Target: CSD domain-containing protein

Target sequence: MKEVEVVIVPSFGCDTSGKPKETGKVKWFNHSKGFGFITPDAGGKEVFFHFSAVQGINTAKEGDKVQYDLCINEKGTSAGIVHIIK

Starting binder sequence: SSEDEEKIARIIRGLKELLKILEKLKGEDNENVRKVADIVKTILNYLEENRPDIPFVKDLIDGIAEKVEENGIDDPEVYETLKKILRIADS

A model of the two together, with the target as the first chain:
């Protein structure tokens, strides 16, 4: 249960290079488990992200405005490269 | 078909029950309860749309339990329901 911190790359198992950017706000970030959810500006369901996807600081807080890459795979949807903006 | 799928289905049912309890408490003008209920809804939507493994499902439930404690929710039915859900994930 404690091995979730090994990821160094921006994506949590997702190839995000060259993909269109999305924007949204962090709805919730759980600091002890290192994950959170983004409310997309365009609407739709919240998007999961891992702390390792957040560029530079590897953390986030509720209300942060973000730009991110959307990743879709067999397990579902997640945010890949997350930039805190403004 | 698998034991994990059955566990996740039971966990989803337990989280829906937890949400009902929280919605009754939310009617008592408690913003802290509203915040927790919103997170439970987000996690329910995630579990219904995605196929996470059991260890990650447990991390999600632990996150709810942490949020319940952070927001000072001391309702015994909330705690008992969370304990039941965690037991399913651990079994």
């Amino acid at each position: 249960m404690k091995e979730v911190e090994v990821v160094i790359v921006p994506s949590f198992g997702c190839d995000t290079s060259g993909k269109p950017k999305e924007t949204g706000k962090v709805k919730w970030f759980n600091h002890s488990k290192g994950f959170g959810f983004i409310t997309p500006d365009a609407g739709g369901k919240e998007v999961f992200f891992h702390f390792s996807a957040v560029q530079g600081i590897n953390t986030a807080k509720e209300g942060d405005k973000v730009q991110y890459d959307l990743c879709i795979n067999e397990k579902g949807t997640s945010a890949g490269i997350v930039h805190i903006i403004k | 078909s698998s034991e994990d799928e059955e566990k996740i289905a039971r966990i989803i049912r337990g989280l829906k029950e937890l949400l009902k309890i929280l919605e009754k408490l939310k009617g008592e003008d408690n913003e802290n309860v509203r915040k927790v209920a919103d997170i439970v809804k987000t996690i329910l939507n995630y579990l219904e749309e995605n196929r996470p493994d059991i260890p990650f499902v447990k991390d999600l439930i632990d996150g709810i339990a942490e949020k319940v404690e952070e927001n000072g929710i001391d309702d015994p039915e909330v705690y008992e329901t969370l304990k039941k859900i965690l037991r399913i994930a651990d079994s």

All structures and binding outcomes described here were predicted computationally rather than measured.

## Variant 1

T42->M/G63->Y was predicted to impair binding severely. In the starting binder, T42 on helix 2 hydrogen-bonded to target K27 and lay against F37 and E46, while G63 on helix 3 only grazed target W28 and N30. The variant could not be placed reliably on the target. Either larger side chain may have crowded the interface.

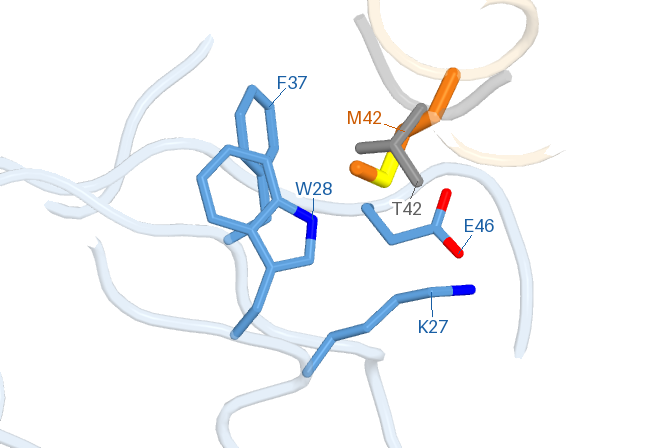
T42->M near target K27, W28, F37 and E46, with the old side chain gray, the new one orange and target residues blue. Throughout, dashed lines are the polar contacts of just the one model drawn; the text follows the consensus of the predictions, so the two can differ.

## Variant 2

G63->Q/E66->L left predicted binding essentially unchanged and was not retained. On helix 3, Q63 reached target W28 and N30 and hydrogen-bonded to the latter, whereas L66 could not make the glutamate's hydrogen bonds to target N30 and S32. Binder D38 and N45 picked up contacts with target K27 and K45, respectively, and binder D62 stopped packing against target K33. Gains and losses may have canceled.

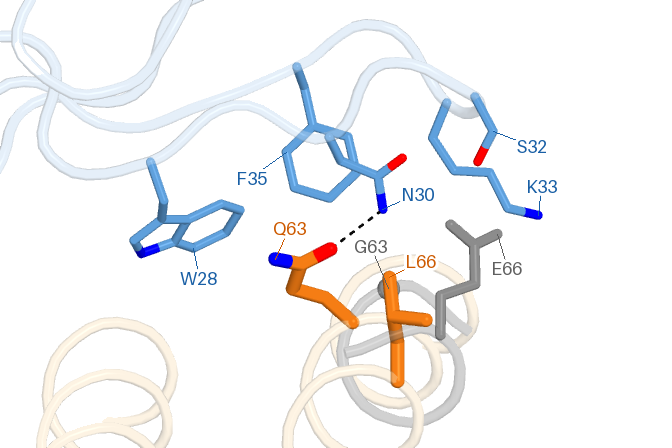
G63->Q/E66->L beside target W28, N30, S32, K33 and F35.

## Variant 3

E49->K was predicted to impair binding. Binder E49, at the end of helix 2, had rested against target K45 in a salt bridge, and the lysine made no lasting contact. Replacing an attractive charge with a repulsive one probably outweighed a new salt bridge between binder D38 and target K27.

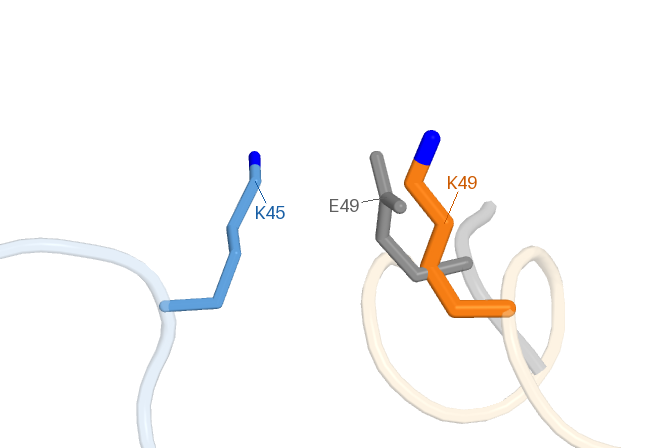
E49->K and target K45.

## Variant 4

For D38->W/R51->L/K58->R, the prediction was a large impairment of binding. Binder D38 on helix 2 had lightly touched target K27, loop residue R51 had shared a backbone hydrogen bond with target K75, and K58 on helix 3 had no persistent partner. No dependable complex emerged, so the responsible substitution could not be identified.

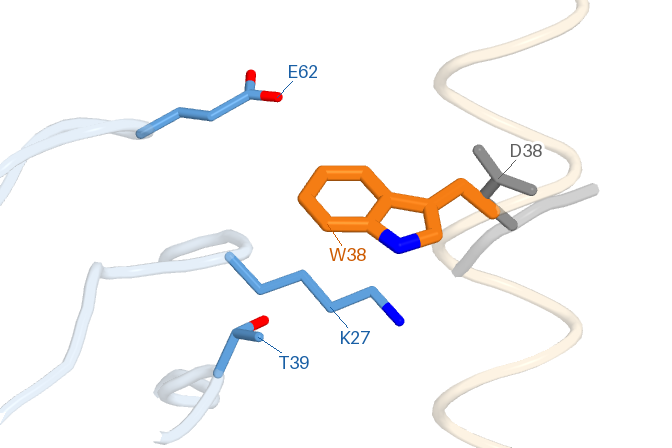
D38->W near target K27, T39 and E62.

## Variant 5

F56->M was predicted to improve binding and became the parent sequence. The phenylalanine on helix 3 had packed against target F35 and F48, while methionine kept only F48. Elsewhere, binder I43 reached target F37 and binder D38 formed a salt bridge with target K27. A slimmer, flexible side chain may have let the helices settle better onto the aromatic surface.

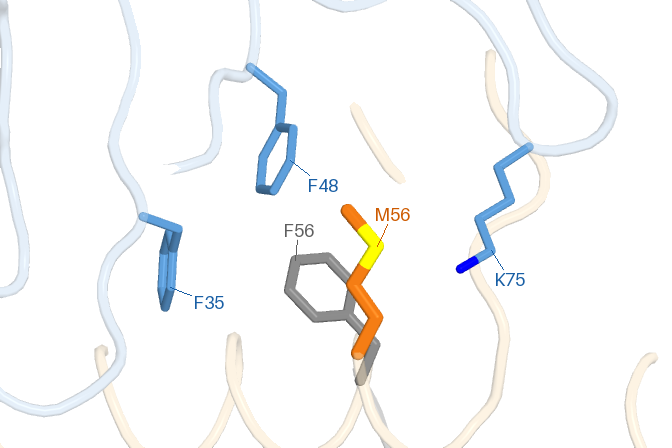
F56->M with target F35, F48 and K75.

## Variant 6

Predicted binding was greatly impaired by T42->Y/D59->F, and no credible binding arrangement was found. The substitutions removed the threonine that hydrogen-bonded to target K27 and the helix 3 aspartate that paired with target K33. As in variant 1, bulk at binder position 42 was a plausible cause, although the loss of the acidic residue may also have mattered.

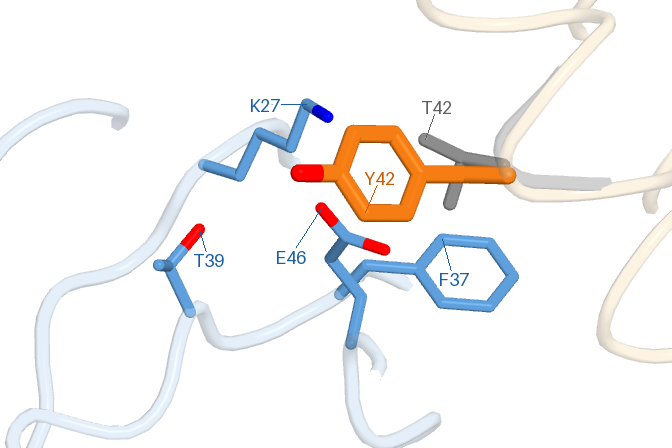
T42->Y, laid onto the parent's pose, with target K27, F37, T39 and E46.

## Variant 7

D38->N/L60->M/E66->P was predicted to impair binding substantially. On helix 3, M60 added target F48 to the leucine's contacts with F35 and F37. However, neutral N38 gave up the salt bridge to target K27, P66 lost the hydrogen bonds to target N30 and S32, and binder I43 left target F37. Since leucine at position 66 had been tolerated in variant 2, helix distortion by proline was a likelier explanation than the missing hydrogen bonds alone.

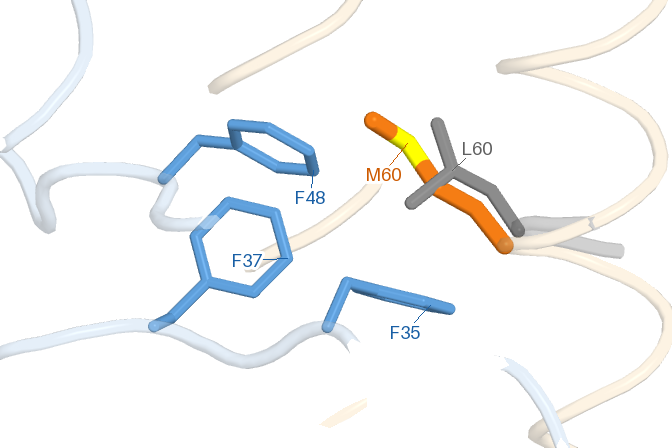
L60->M beside target F35, F37 and F48.

## Variant 8

A large impairment of binding was predicted for N50->Y/R51->D/L60->V. In the binder loop, Y50 kept the asparagine's contact with target G76 and its hydrogen bond to the T77 backbone, and took over the backbone bond to target K75 from position 51. D51 merely rested against that lysine. The shorter V60 retained target F35 but not F37, and binder D53 and D59 lost salt bridges to target K75 and K33, respectively. These losses apparently exceeded any benefit from the tyrosine's broader packing.

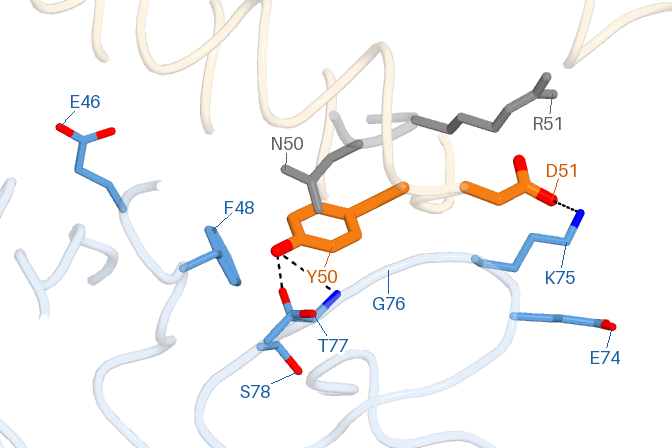
N50->Y/R51->D near target E46, F48 and the E74 to S78 segment.

## Variant 9

I39->V/N50->E was predicted to impair binding sharply. V39 on helix 2 packed against target W28, as isoleucine had. E50 preserved the asparagine's interactions with target G76 and T77 and added a salt bridge to target K45. The contacts did not account for this outcome.

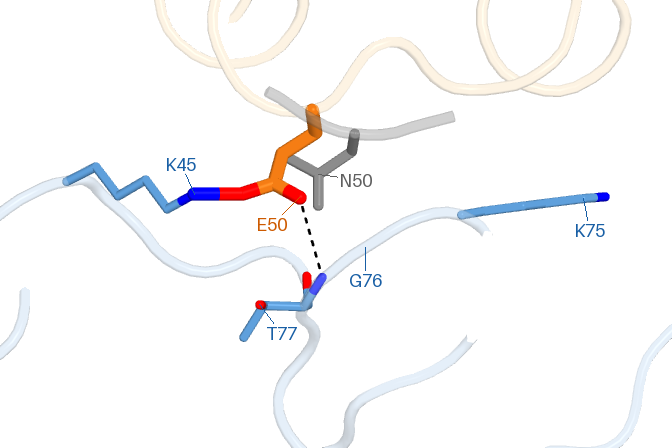
N50->E with target K45, K75, G76 and T77.

## Variant 10

With L60->M/G63->A, binding was predicted to improve, and the variant became the parent sequence. M60 exchanged target F37 for F48 while keeping F35. Where glycine had scarcely reached the target, A63 packed against N30 and F35, although binder D53 lost its salt bridge to target K75. Alanine may have filled a small gap and stabilized helix 3, but its contribution could not be separated from that of methionine.

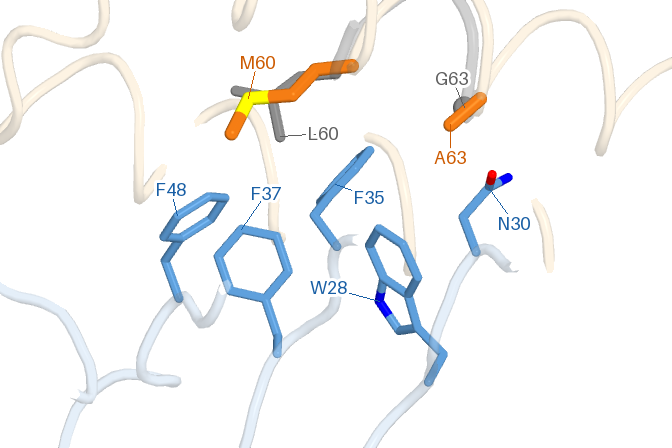
L60->M/G63->A against target W28, N30, F35, F37 and F48.

## Variant 11

I39->V/T42->S/D90->N was predicted to improve binding, and all three substitutions were carried forward. S42 kept the threonine's hydrogen bond to target K27 and its contact with F37, while adding hydrogen bonds to W28 and E46. V39 stayed on target W28, and position 90 on helix 4 remained without a stable partner. Binder D38 now packed against target K27, and binder D53 regained target K75.

Smaller side chains may have allowed helix 2 to approach more closely, though no substitution was isolated. The presence of V39 here also pointed to E50 as the likelier liability in variant 9.

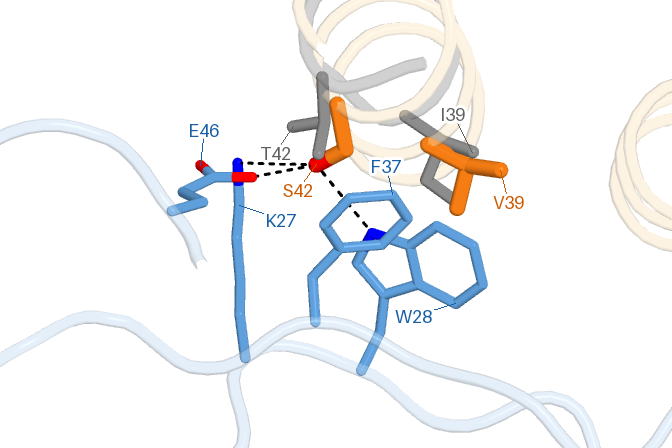
T42->S/I39->V beside target K27, W28, F37 and E46.

## Variant 12

Y79->K had no appreciable effect on predicted binding and was not kept. Neither residue at this helix 4 position engaged the target. The salt bridge between binder D53 and target K75 disappeared, suggesting that it contributed little.

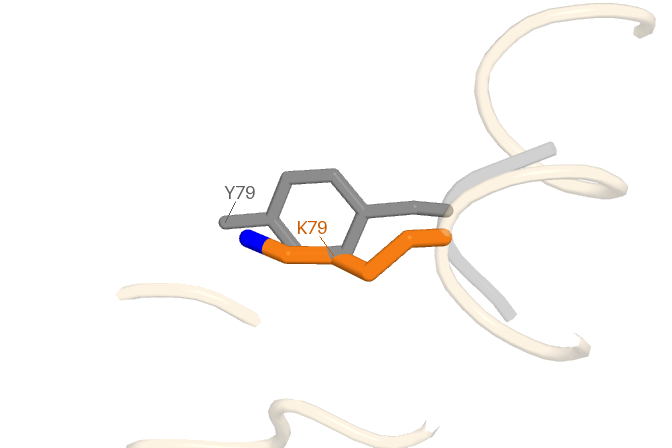
Y79->K, with no target residue close enough to be drawn.

## Variant 13

M60->W was predicted to impair binding. Tryptophan contacted target F35 and F48, just as methionine had, and binder Y46 gained a hydrogen bond to the backbone of target T77. The contacts offered no clear explanation, but the large, rigid ring may have fitted less comfortably than a flexible chain.

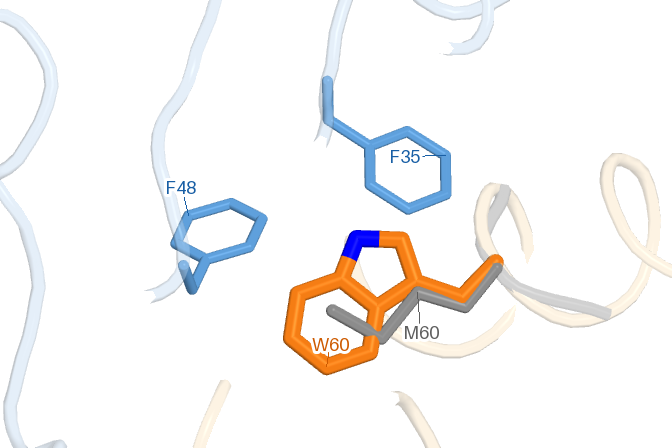
M60->W with target F35 and F48.

## Variant 14

Predicted binding stayed about the same with L86->F, so the parent sequence was kept. This helix 4 position made no sustained target contact with either hydrophobic residue, consistent with its having little influence on the interface.

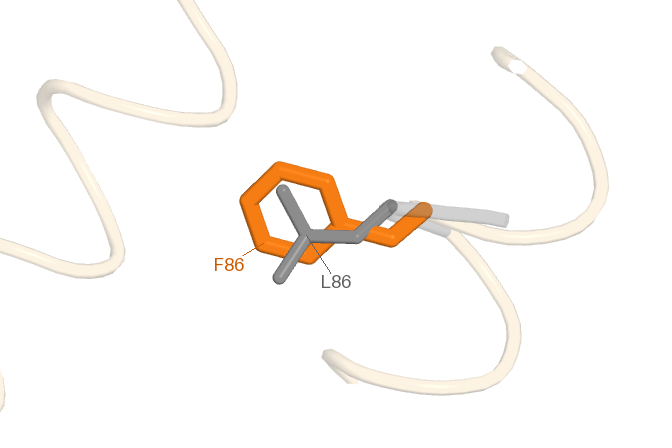
L86->F, shown without target residues because none lay close enough.

## Variant 15

S42->D/E49->G was neutral for predicted binding and was not adopted. D42 formed a salt bridge with target K27 and kept the hydrogen bond to W28, but placed its negative charge near target E46. G49 abandoned the salt bridge to target K45. Binder R51 gained packing against target K75, while binder D38 lost it against target K27. The new charge pair may have offset the losses. Together with variant 3, this suggested that removing the acid at position 49 could be easier to accommodate than reversing its charge.

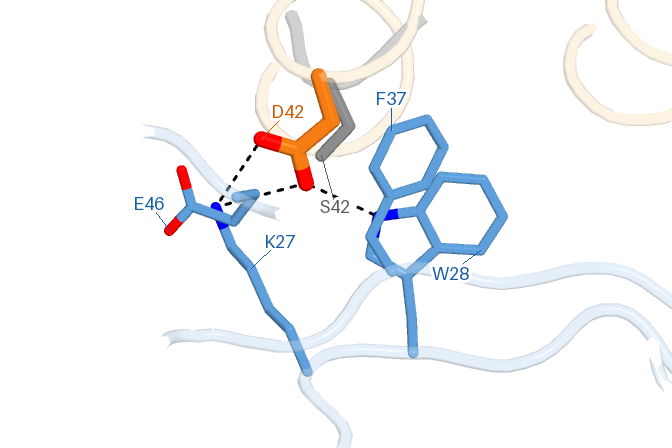
S42->D among target K27, W28, F37 and E46.

## Variant 16

N50->W/D53->W/D62->Q was predicted to impair binding. In the binder loop, W50 spread across target I72, K75, G76 and T77, and W53 traded its predecessor's salt bridge to K75 for packing against that lysine and target I8. On helix 3, Q62 replaced the salt bridge to target K33 with a hydrogen bond. Binder R51 also lost its backbone bond to target K75. The added hydrophobic contact apparently did not repay the weakened polar interactions.

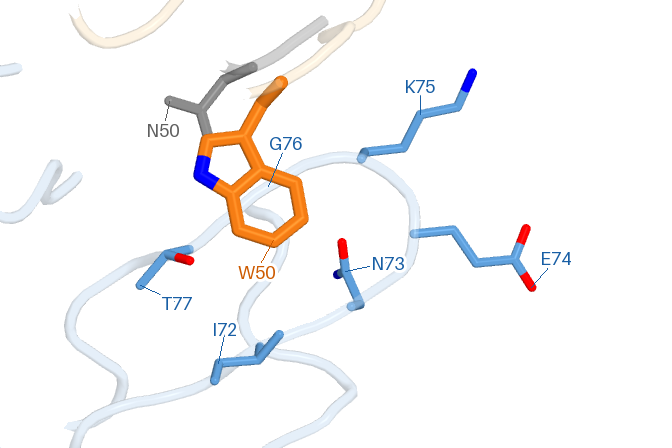
N50->W along target residues I72 to T77.

## Final design

Variant 11 was the best design overall. It carried I39->V/T42->S/F56->M/L60->M/G63->A/D90->N and was predicted to improve binding greatly over the starting binder, with a confidently modelled interface.

Final binder sequence: SSEDEEKIARIIRGLKELLKILEKLKGEDNENVRKVADVVKSILNYLEENRPDIPMVKDMIDAIAEKVEENGIDDPEVYETLKKILRIANS

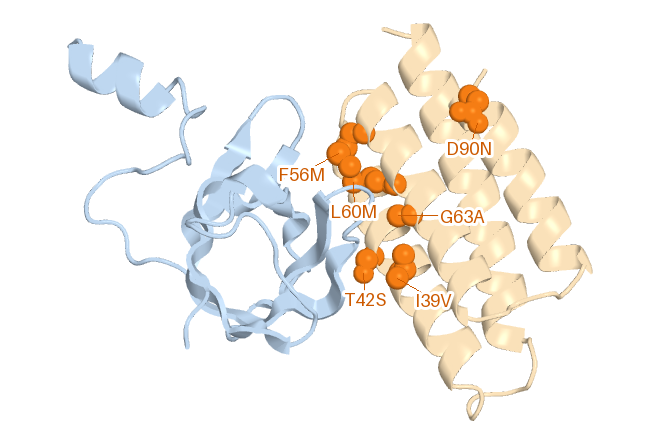
The final complex, with the target pale blue, the binder pale orange and side chains that differ from the start as orange spheres.

## What the predictions favored

The predictions favored covering the target's aromatic surface with closely fitting, mostly nonpolar side chains. Binder V39 and I43 met target W28, Y46 met target F37 and F48, M56 met target F48, and M60 met target F35 and F48. Methionine was preferred to phenylalanine at position 56 and to tryptophan at 60, each in a single substitution. Binder position 42 appeared to need a short polar residue, such as serine, able to hydrogen-bond with target K27, W28 and E46. Alanine suited position 63, beside target N30 and F35.

Around this core, the favored design placed acids near the target's lysines: binder D38 by K27, E49 by K45, and D59 and D62 by K33. The binder's D53 salt bridge to target K75 and E66 hydrogen bond to target N30 seemed more dispensable. Binder N50 and R51 held the backbone of target T77 and K75, and every variant that replaced N50 was predicted to impair binding, though each carried other substitutions.

The predictions argued against lysine at binder position 49 and tryptophan at 60. With less certainty, because the substitutions came in combination, they also disfavored bulky residues at 42, tyrosine at 63 and proline at 66. Single substitutions on helix 4 brought no predicted gain, and additional contacts did not reliably improve predicted binding.